Biochemist: The target is the bacterial transcriptional regulator SlyA.

Its sequence: MGPKNFIGFEIRTLSNLIKRRGESSKVIGEADKITGMHGWVIGYLYDNLRKGDVFQRDLEAEFSIRRPTATGILQLMEKNGLIERVPVDYDARLKKLVLTPKAIAIHEKVDMEINLIEEEMTKGLTKEEINSFLSILRKIKKNME

The starting minibinder: MSEEEADRLVNELIRLAEKRAEKKGPDALKALRAVRRFGYAFQLYGFSEEGVKLLKAVIRDMR

The two are predicted to dock like this:
């Protein structure tokens, strides 16, 4: 018994190995898991730091979410010390969203760990091999959708 | 919630962000990048129950 040539078996085996590697990371603790759950908002804010002030309405528009949903996300992030709302100089009634040093530090730890895992997985592979593999994976994903 | 259910929710969020990126151009690419990075981190490190409730609300809104 050994479906050595079954791509489904190999993909599941790789998924389990990758997950085990992530679980062995000592950089990511339980508090960091809470930050990871807000990672898509943190990542968005982190990538837009140079573009200008970001407000709650920008998240609502960018992610097509309703105001109560955005409010709930941001309140929880404030409670967990991940963001602050800071008045802007040109309008005292407006408050921009700002990442705290805690959120930035955790984001950078997670990003660094992901990059390390990716480097380990691709050791000995060329860019052409990686791109071809990703292309094949996209086709398989479409077939299974 | 089970790990399988959480994975389905994350994959749905990614799918919805991808559809928006097809329609909206460069600014939607930043959101898509953030959602993909989040999905990978979640699959590696796990999920809190508070996040699950918010994730479901986000998916409902994006549909």
């Amino acid at each position: 018994m050994g479906p050595k040539n079954f791509i489904g078996f190999e993909i599941r085996t790789l998924s389990n190995l990758i997950k085990r590697r992530g679980e062995s990371s000592k950089v990511i603790g339980e508090a960091d898991k809470i930050t990871g759950m807000h990672g898509w908002v943190i990542g968005y804010l982190y990538d837009n730091l140079r573009k200008g002030d970001v407000f709650q309405r920008d998240l609502e528009a960018e992610f097509s979410i309703r105001r109560p949903t955005a409010t709930g996300i941001l309140q929880l992030m404030e409670k967990n010390g991940l963001i602050e709302r800071v008045p802007v100089d040109y309008d005292a009634r407006l408050k921009k969203l700002v990442l705290t040093p805690k959120a930035i530090a955790i984001h950078e730890k997670v990003d660094m760990e992901i990059n390390l895992i990716e480097e380990e997985m691709t050791k000995g592979l060329t860019k052409e091999e990686i791109n071809s593999f990703l292309s094949i994976l996209r086709k398989i994903k479409k077939n299974m959708e | 919630m089970s790990e399988e259910e959480a994975d389905r929710l994350v994959n749905e969020l990614i799918r919805l962000a991808e559809k928006r990126a097809e329609k909206k151009g460069p600014d939607a690419l930043k959101a898509l990048r953030a959602v993909r990075r989040f999905g990978y981190a979640f699959q590696l490190y796990g999920f809190s129950e508070e996040g699950v409730k918010l994730l479901k609300a986000v998916i409902r809104d994006m549909r």

Structural biologist: Every structure and binding effect here comes from computational prediction rather than measurement.

Biochemist: What does A41L do, in the binder's second helix?

Structural biologist: Ala41 only grazes the target's Val110 and Ile114. Leucine is predicted to destabilize the complex. It rests against target Ile28 and Val110, but the binder shifts and its Tyr40 loses a hydrogen bond to target Glu118. There is probably too little room for leucine.

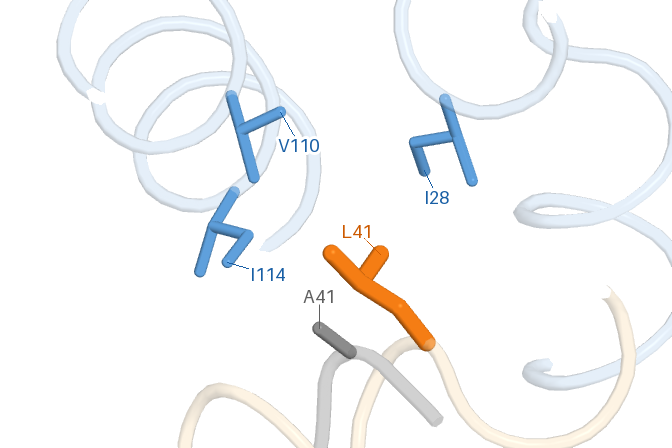
A41L near target Ile28, Val110 and Ile114, with the old side chain gray, the new one orange and target residues blue. These views use one predicted model apiece and draw its polar contacts as dashes; a bond that most other predictions lack is treated as absent in the text.

Biochemist: And going smaller, with A41G?

Structural biologist: This removes the methyl beside target Val110 and Ile114, and computed binding goes down. Glycine makes no lasting contact and may loosen the helix. Alanine seems the better fit, and it stays.

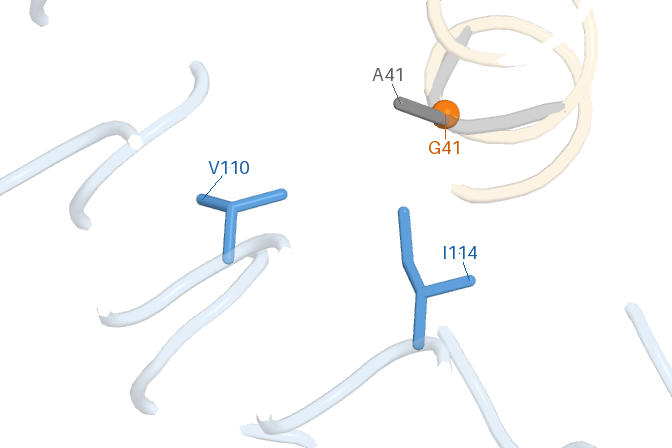
A41G beside target Val110 and Ile114.

Biochemist: What about R37S, on the same helix?

Structural biologist: Arg37 forms a salt bridge with the target's Asp111. With serine, computed binding goes down sharply. The binder can no longer be placed reliably, which suggests that the long, positive side chain is an anchor.

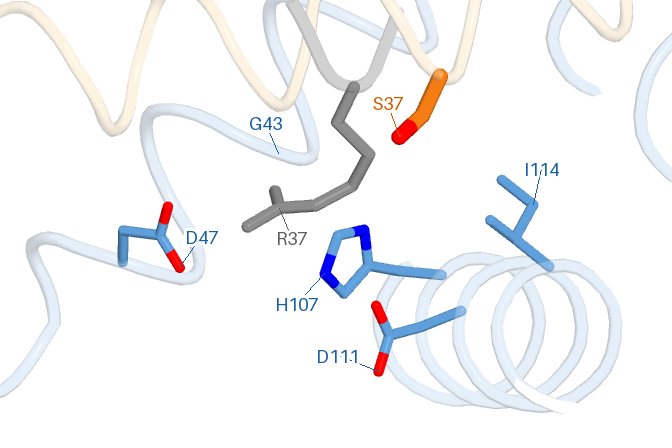
R37S with target Asp47, His107 and Asp111.

Biochemist: How does D61A fare, in the third helix?

Structural biologist: Asp61 lies against target Ile65 and Arg66, hydrogen-bonding to the Arg66 backbone and to Thr69. The substitution is predicted to destabilize the complex greatly. Alanine touches Ile65 and Thr69, but its methyl cannot accept hydrogen bonds, which likely explains the loss.

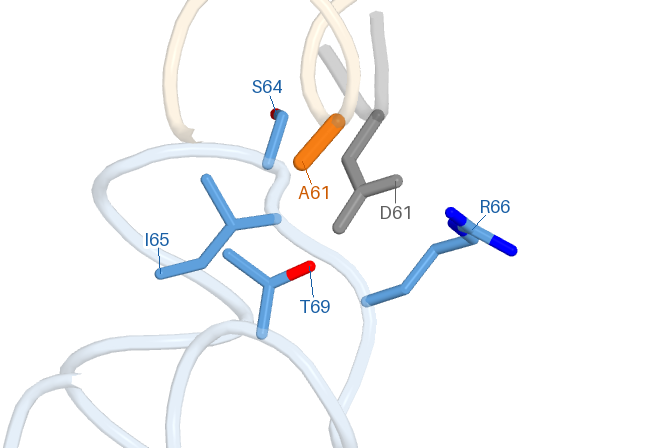
D61A with target Ile65, Arg66 and Thr69.

Biochemist: And E50I, earlier in that helix?

Structural biologist: Glu50 leans on the target's Leu76. Computed binding goes down with isoleucine. That contact survives, but binder Tyr40 parts from target Glu118, so the cost may be indirect.

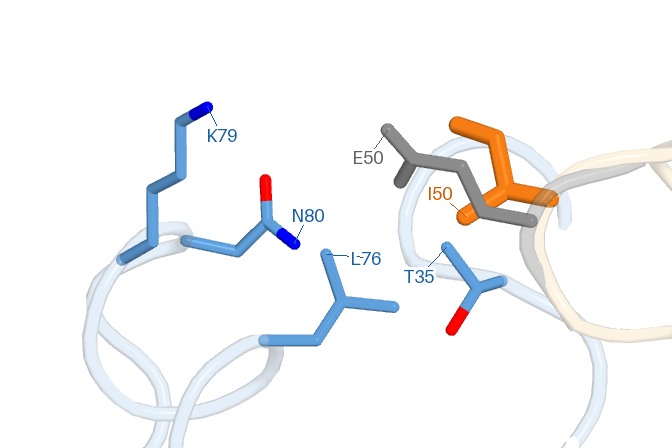
E50I near target Leu76, Lys79 and Asn80.

Biochemist: What happens with M62L, near the binder's C-terminus?

Structural biologist: Met62 brushes target Phe63, Ser64 and Ile65. This variant is predicted to destabilize the complex. Leucine settles against Ser64, while binder Ala34 loses touch with target Tyr44. The branched side chain may alter how the binder sits.

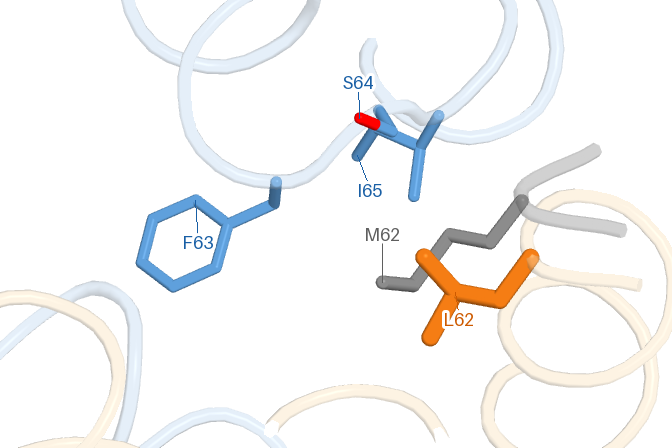
M62L beside target Phe63, Ser64 and Ile65.

Biochemist: What about Y45F, in the second helix?

Structural biologist: Tyr45 sits against the target's Gly22 and Ile28. Removing its hydroxyl is predicted to stabilize the complex. Phenylalanine keeps both contacts and adds target Val110, Glu113, Ile114 and Ile117. Without a polar group to bury, the ring probably fits this largely hydrophobic patch better. This variant becomes the baseline.

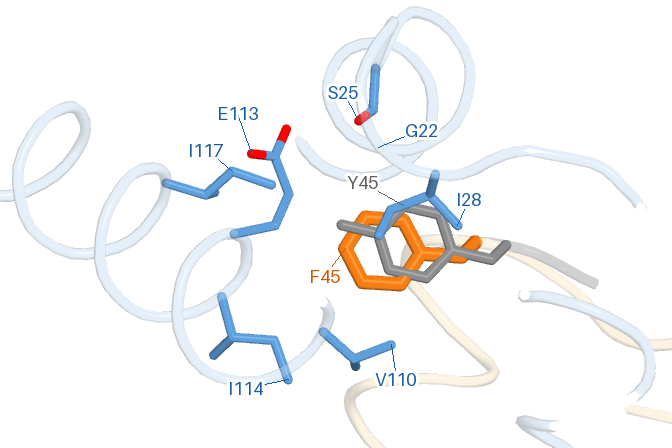
Y45F among target Gly22, Ile28, Val110, Glu113, Ile114 and Ile117.

Biochemist: On that baseline, what does A57L do?

Structural biologist: Ala57, in the third helix, just reaches target Thr69. Computed binding is essentially unchanged. Leucine also only skims Thr69, so the added bulk apparently finds little to grip. Alanine stays.

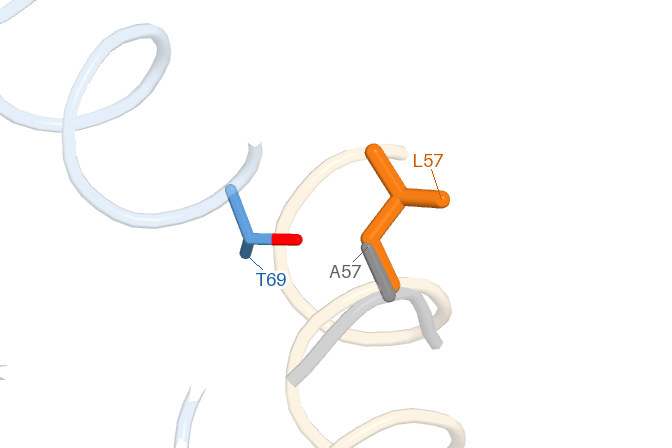
A57L beside target Thr69.

Biochemist: And L44F, next to the binder's Phe45?

Structural biologist: Leu44 contacts target Gly22 and Ile117. With phenylalanine, computed binding holds level. The ring also reaches target Ile28, but binder Phe45 loses its contacts with target Gly22, Glu113 and Ile114. The neighbouring rings may compete for space, and the baseline keeps leucine.

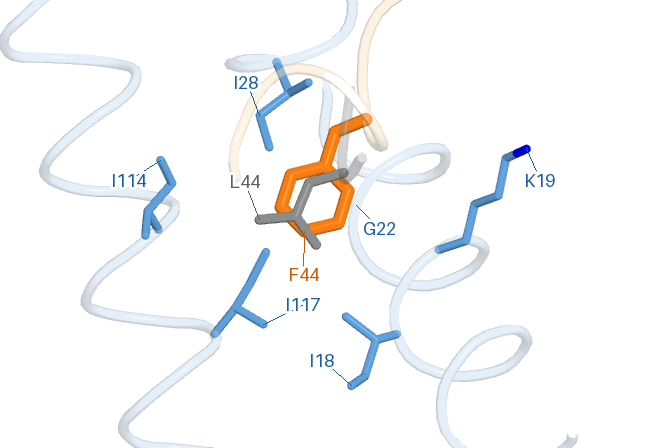
L44F with target Gly22, Ile28 and Ile117.

Biochemist: What about a charge there, L44D?

Structural biologist: Replacing the leucine that lies on target Gly22 and Ile117 is predicted to destabilize the complex severely. No dependable binding arrangement emerges. Since leucine and phenylalanine both serve, the likely problem is burying a carboxylate against a nonpolar surface.

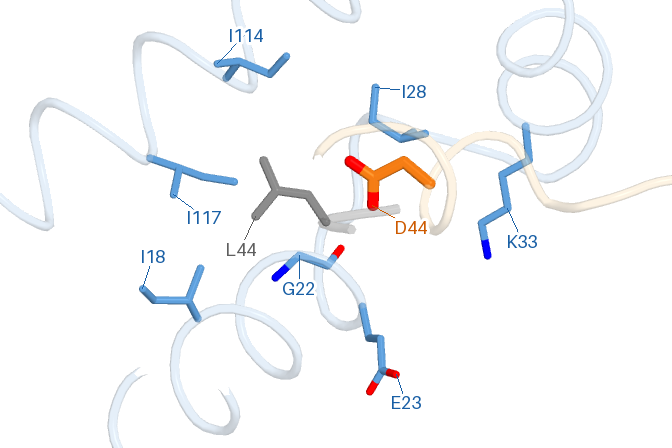
L44D laid onto the earlier design's pose, near target Ile18, Gly22 and Ile117.

Biochemist: Back in the third helix, how does D61Y do?

Structural biologist: Asp61 hydrogen-bonds to the target's Arg66 backbone and Thr69. Computed binding goes down steeply with tyrosine. The ring touches Thr69 but makes neither bond. As both small and large replacements suffer, the carboxylate itself seems to matter.

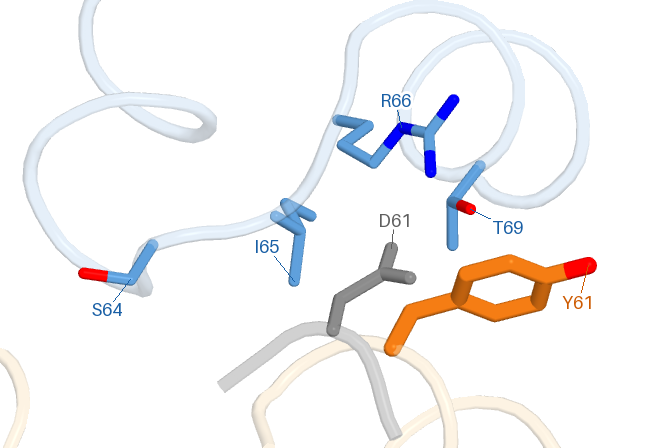
D61Y with target Ile65, Arg66 and Thr69.

Biochemist: And V52L, in the same helix?

Structural biologist: Val52 has only glancing contact with target Met37. The substitution is predicted to leave stability about the same, and it isn't kept. Leucine finds no consistent partner, so this position looks peripheral.

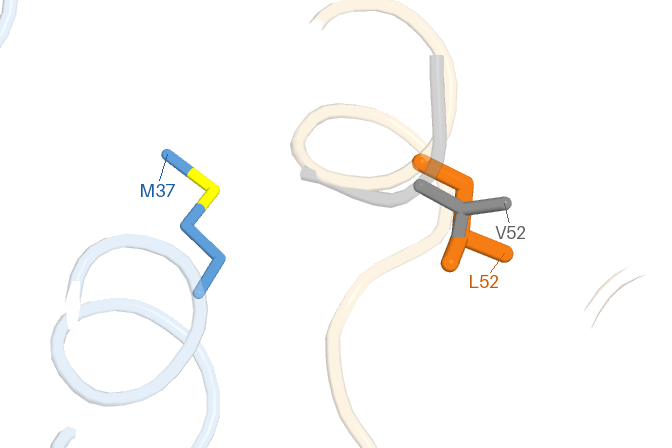
V52L near target Met37.

Biochemist: What does L13F do, in the first helix?

Structural biologist: Leu13 has no persistent contact with the target. With phenylalanine, computed binding goes up. The ring meets the target's Trp40, probably because a larger aromatic side chain spans a gap that leucine cannot. The baseline now carries Y45F and L13F.

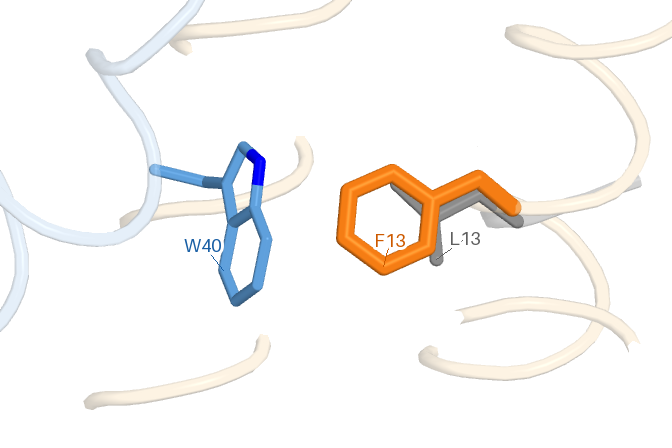
L13F beside target Trp40.

Biochemist: How about A34Q, in the second helix?

Structural biologist: Ala34 nestles against target Trp40 and Tyr44. Computed binding hardly moves. Glutamine adds contacts with target Gly43 and Phe63 and a hydrogen bond to Asp47, but binder Arg20 and Lys30 lose hydrogen bonds to target Ala61 and Asn48, respectively. Gains and losses may cancel, and alanine remains.

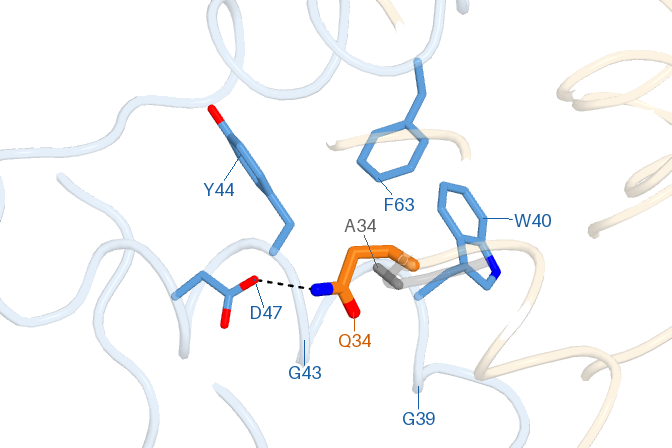
A34Q among target Trp40, Gly43, Tyr44, Asp47 and Phe63.

Biochemist: And next to it, V35A?

Structural biologist: Val35 presses on the target's Phe63. Trimming it is predicted to destabilize the complex. Alanine loses Phe63 and scarcely reaches target Trp40, probably leaving a gap beside these aromatic rings.

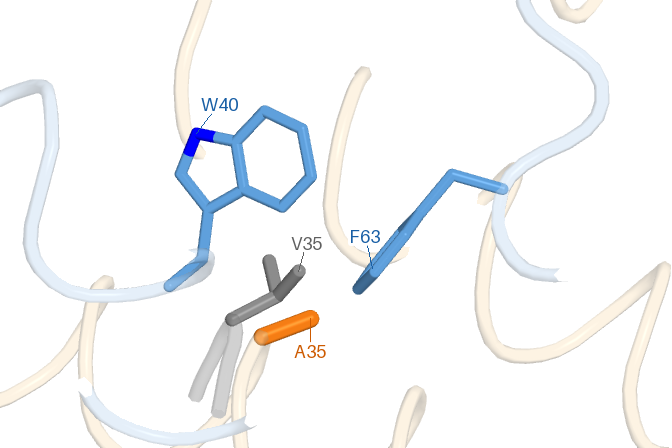
V35A with target Trp40 and Phe63.

Biochemist: What about K30Q, earlier in that helix?

Structural biologist: Lys30 lies along target Tyr44 and hydrogen-bonds to Asn48, close to the like charge of target Lys51. Computed binding stays about level. Glutamine preserves both contacts without the charge, suggesting that the repulsion costs little. The baseline keeps lysine.

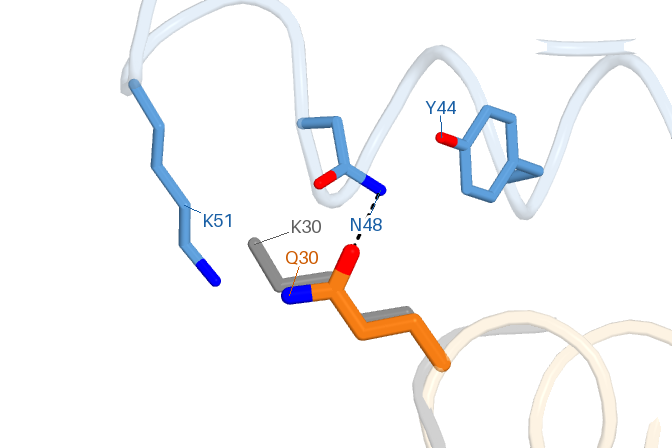
K30Q with target Tyr44, Asn48 and Lys51.

Biochemist: What does the charge reversal R60E do?

Structural biologist: Arg60, in the third helix, has no regular partner on the target. The reversal is predicted to be roughly neutral and isn't carried forward. Glutamate finds no partner either, which probably explains the tolerance, although binder Phe45 loses a backbone hydrogen bond to target Lys33.

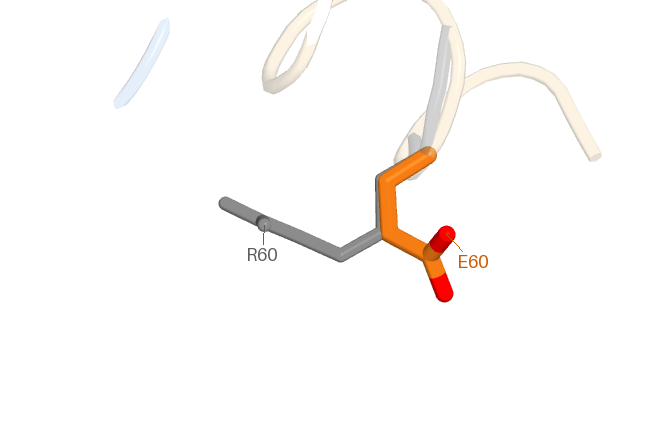
R60E, with no target residue close enough to be drawn.

Biochemist: And F42M, in the second helix?

Structural biologist: Phe42 makes no sustained target contact, and computed binding is much the same with methionine. The new side chain only grazes target Gly36, apparently too lightly to matter. Phenylalanine stays.

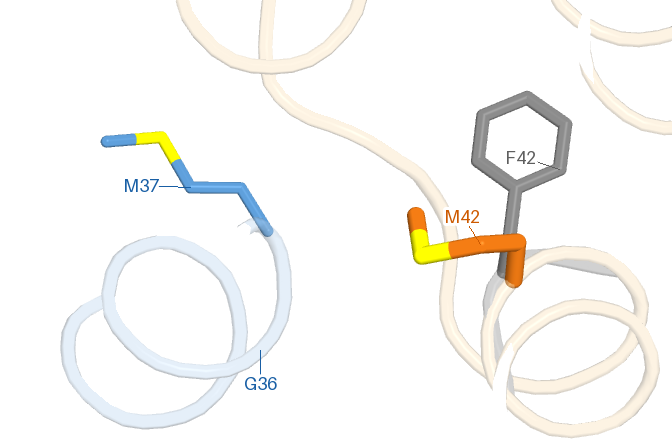
F42M near target Gly36 and Met37.

Biochemist: Which design comes out best overall?

Structural biologist: The one combining Y45F and L13F. Its computed binding is far above that of the starting design, and its interface is predicted with confidence.

Its sequence: MSEEEADRLVNEFIRLAEKRAEKKGPDALKALRAVRRFGYAFQLFGFSEEGVKLLKAVIRDMR

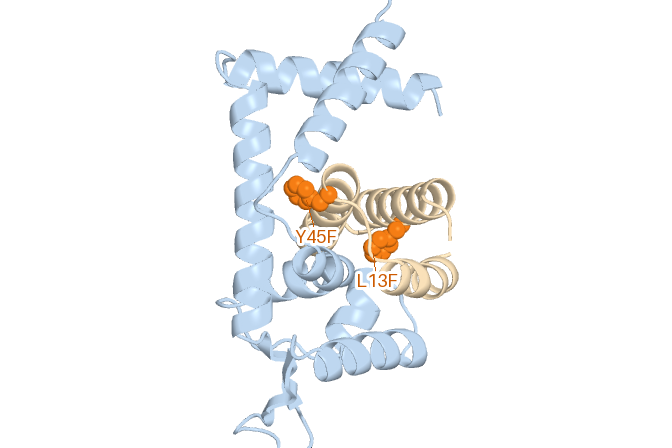
The whole final complex, with the target pale blue, the binder pale orange and the substituted Phe13 and Phe45 side chains as orange spheres.

Biochemist: So what does SlyA want from a binder?

Structural biologist: The predictions favor hydrophobic packing in two areas. In one, binder Phe45 and a large nonpolar residue at 44 cover the surface around target Gly22, Ile28, Val110, Ile114 and Ile117, with alanine preferred at binder position 41. In the other, binder Phe13, Ala34, Phe38 and Val58 surround target Trp40, while binder Val35 meets target Phe63.

They also favor polar anchors: binder Arg37 paired with target Asp111, and binder Asp61 bonded to the target's Arg66 backbone and Thr69. The hydrogen bond from binder Tyr40 to target Glu118 may help too, though no variant isolates it.

In the binder, the predictions argue against replacing Arg37 or Asp61, putting aspartate at 44, shrinking Val35 or resizing Ala41. E50I and M62L are also disfavored, for less clear reasons. The substitutions at 30, 42, 52, 57 and 60 make little predicted difference, and extra contacts, as with A34Q and L44F, seem to gain nothing when they displace existing ones.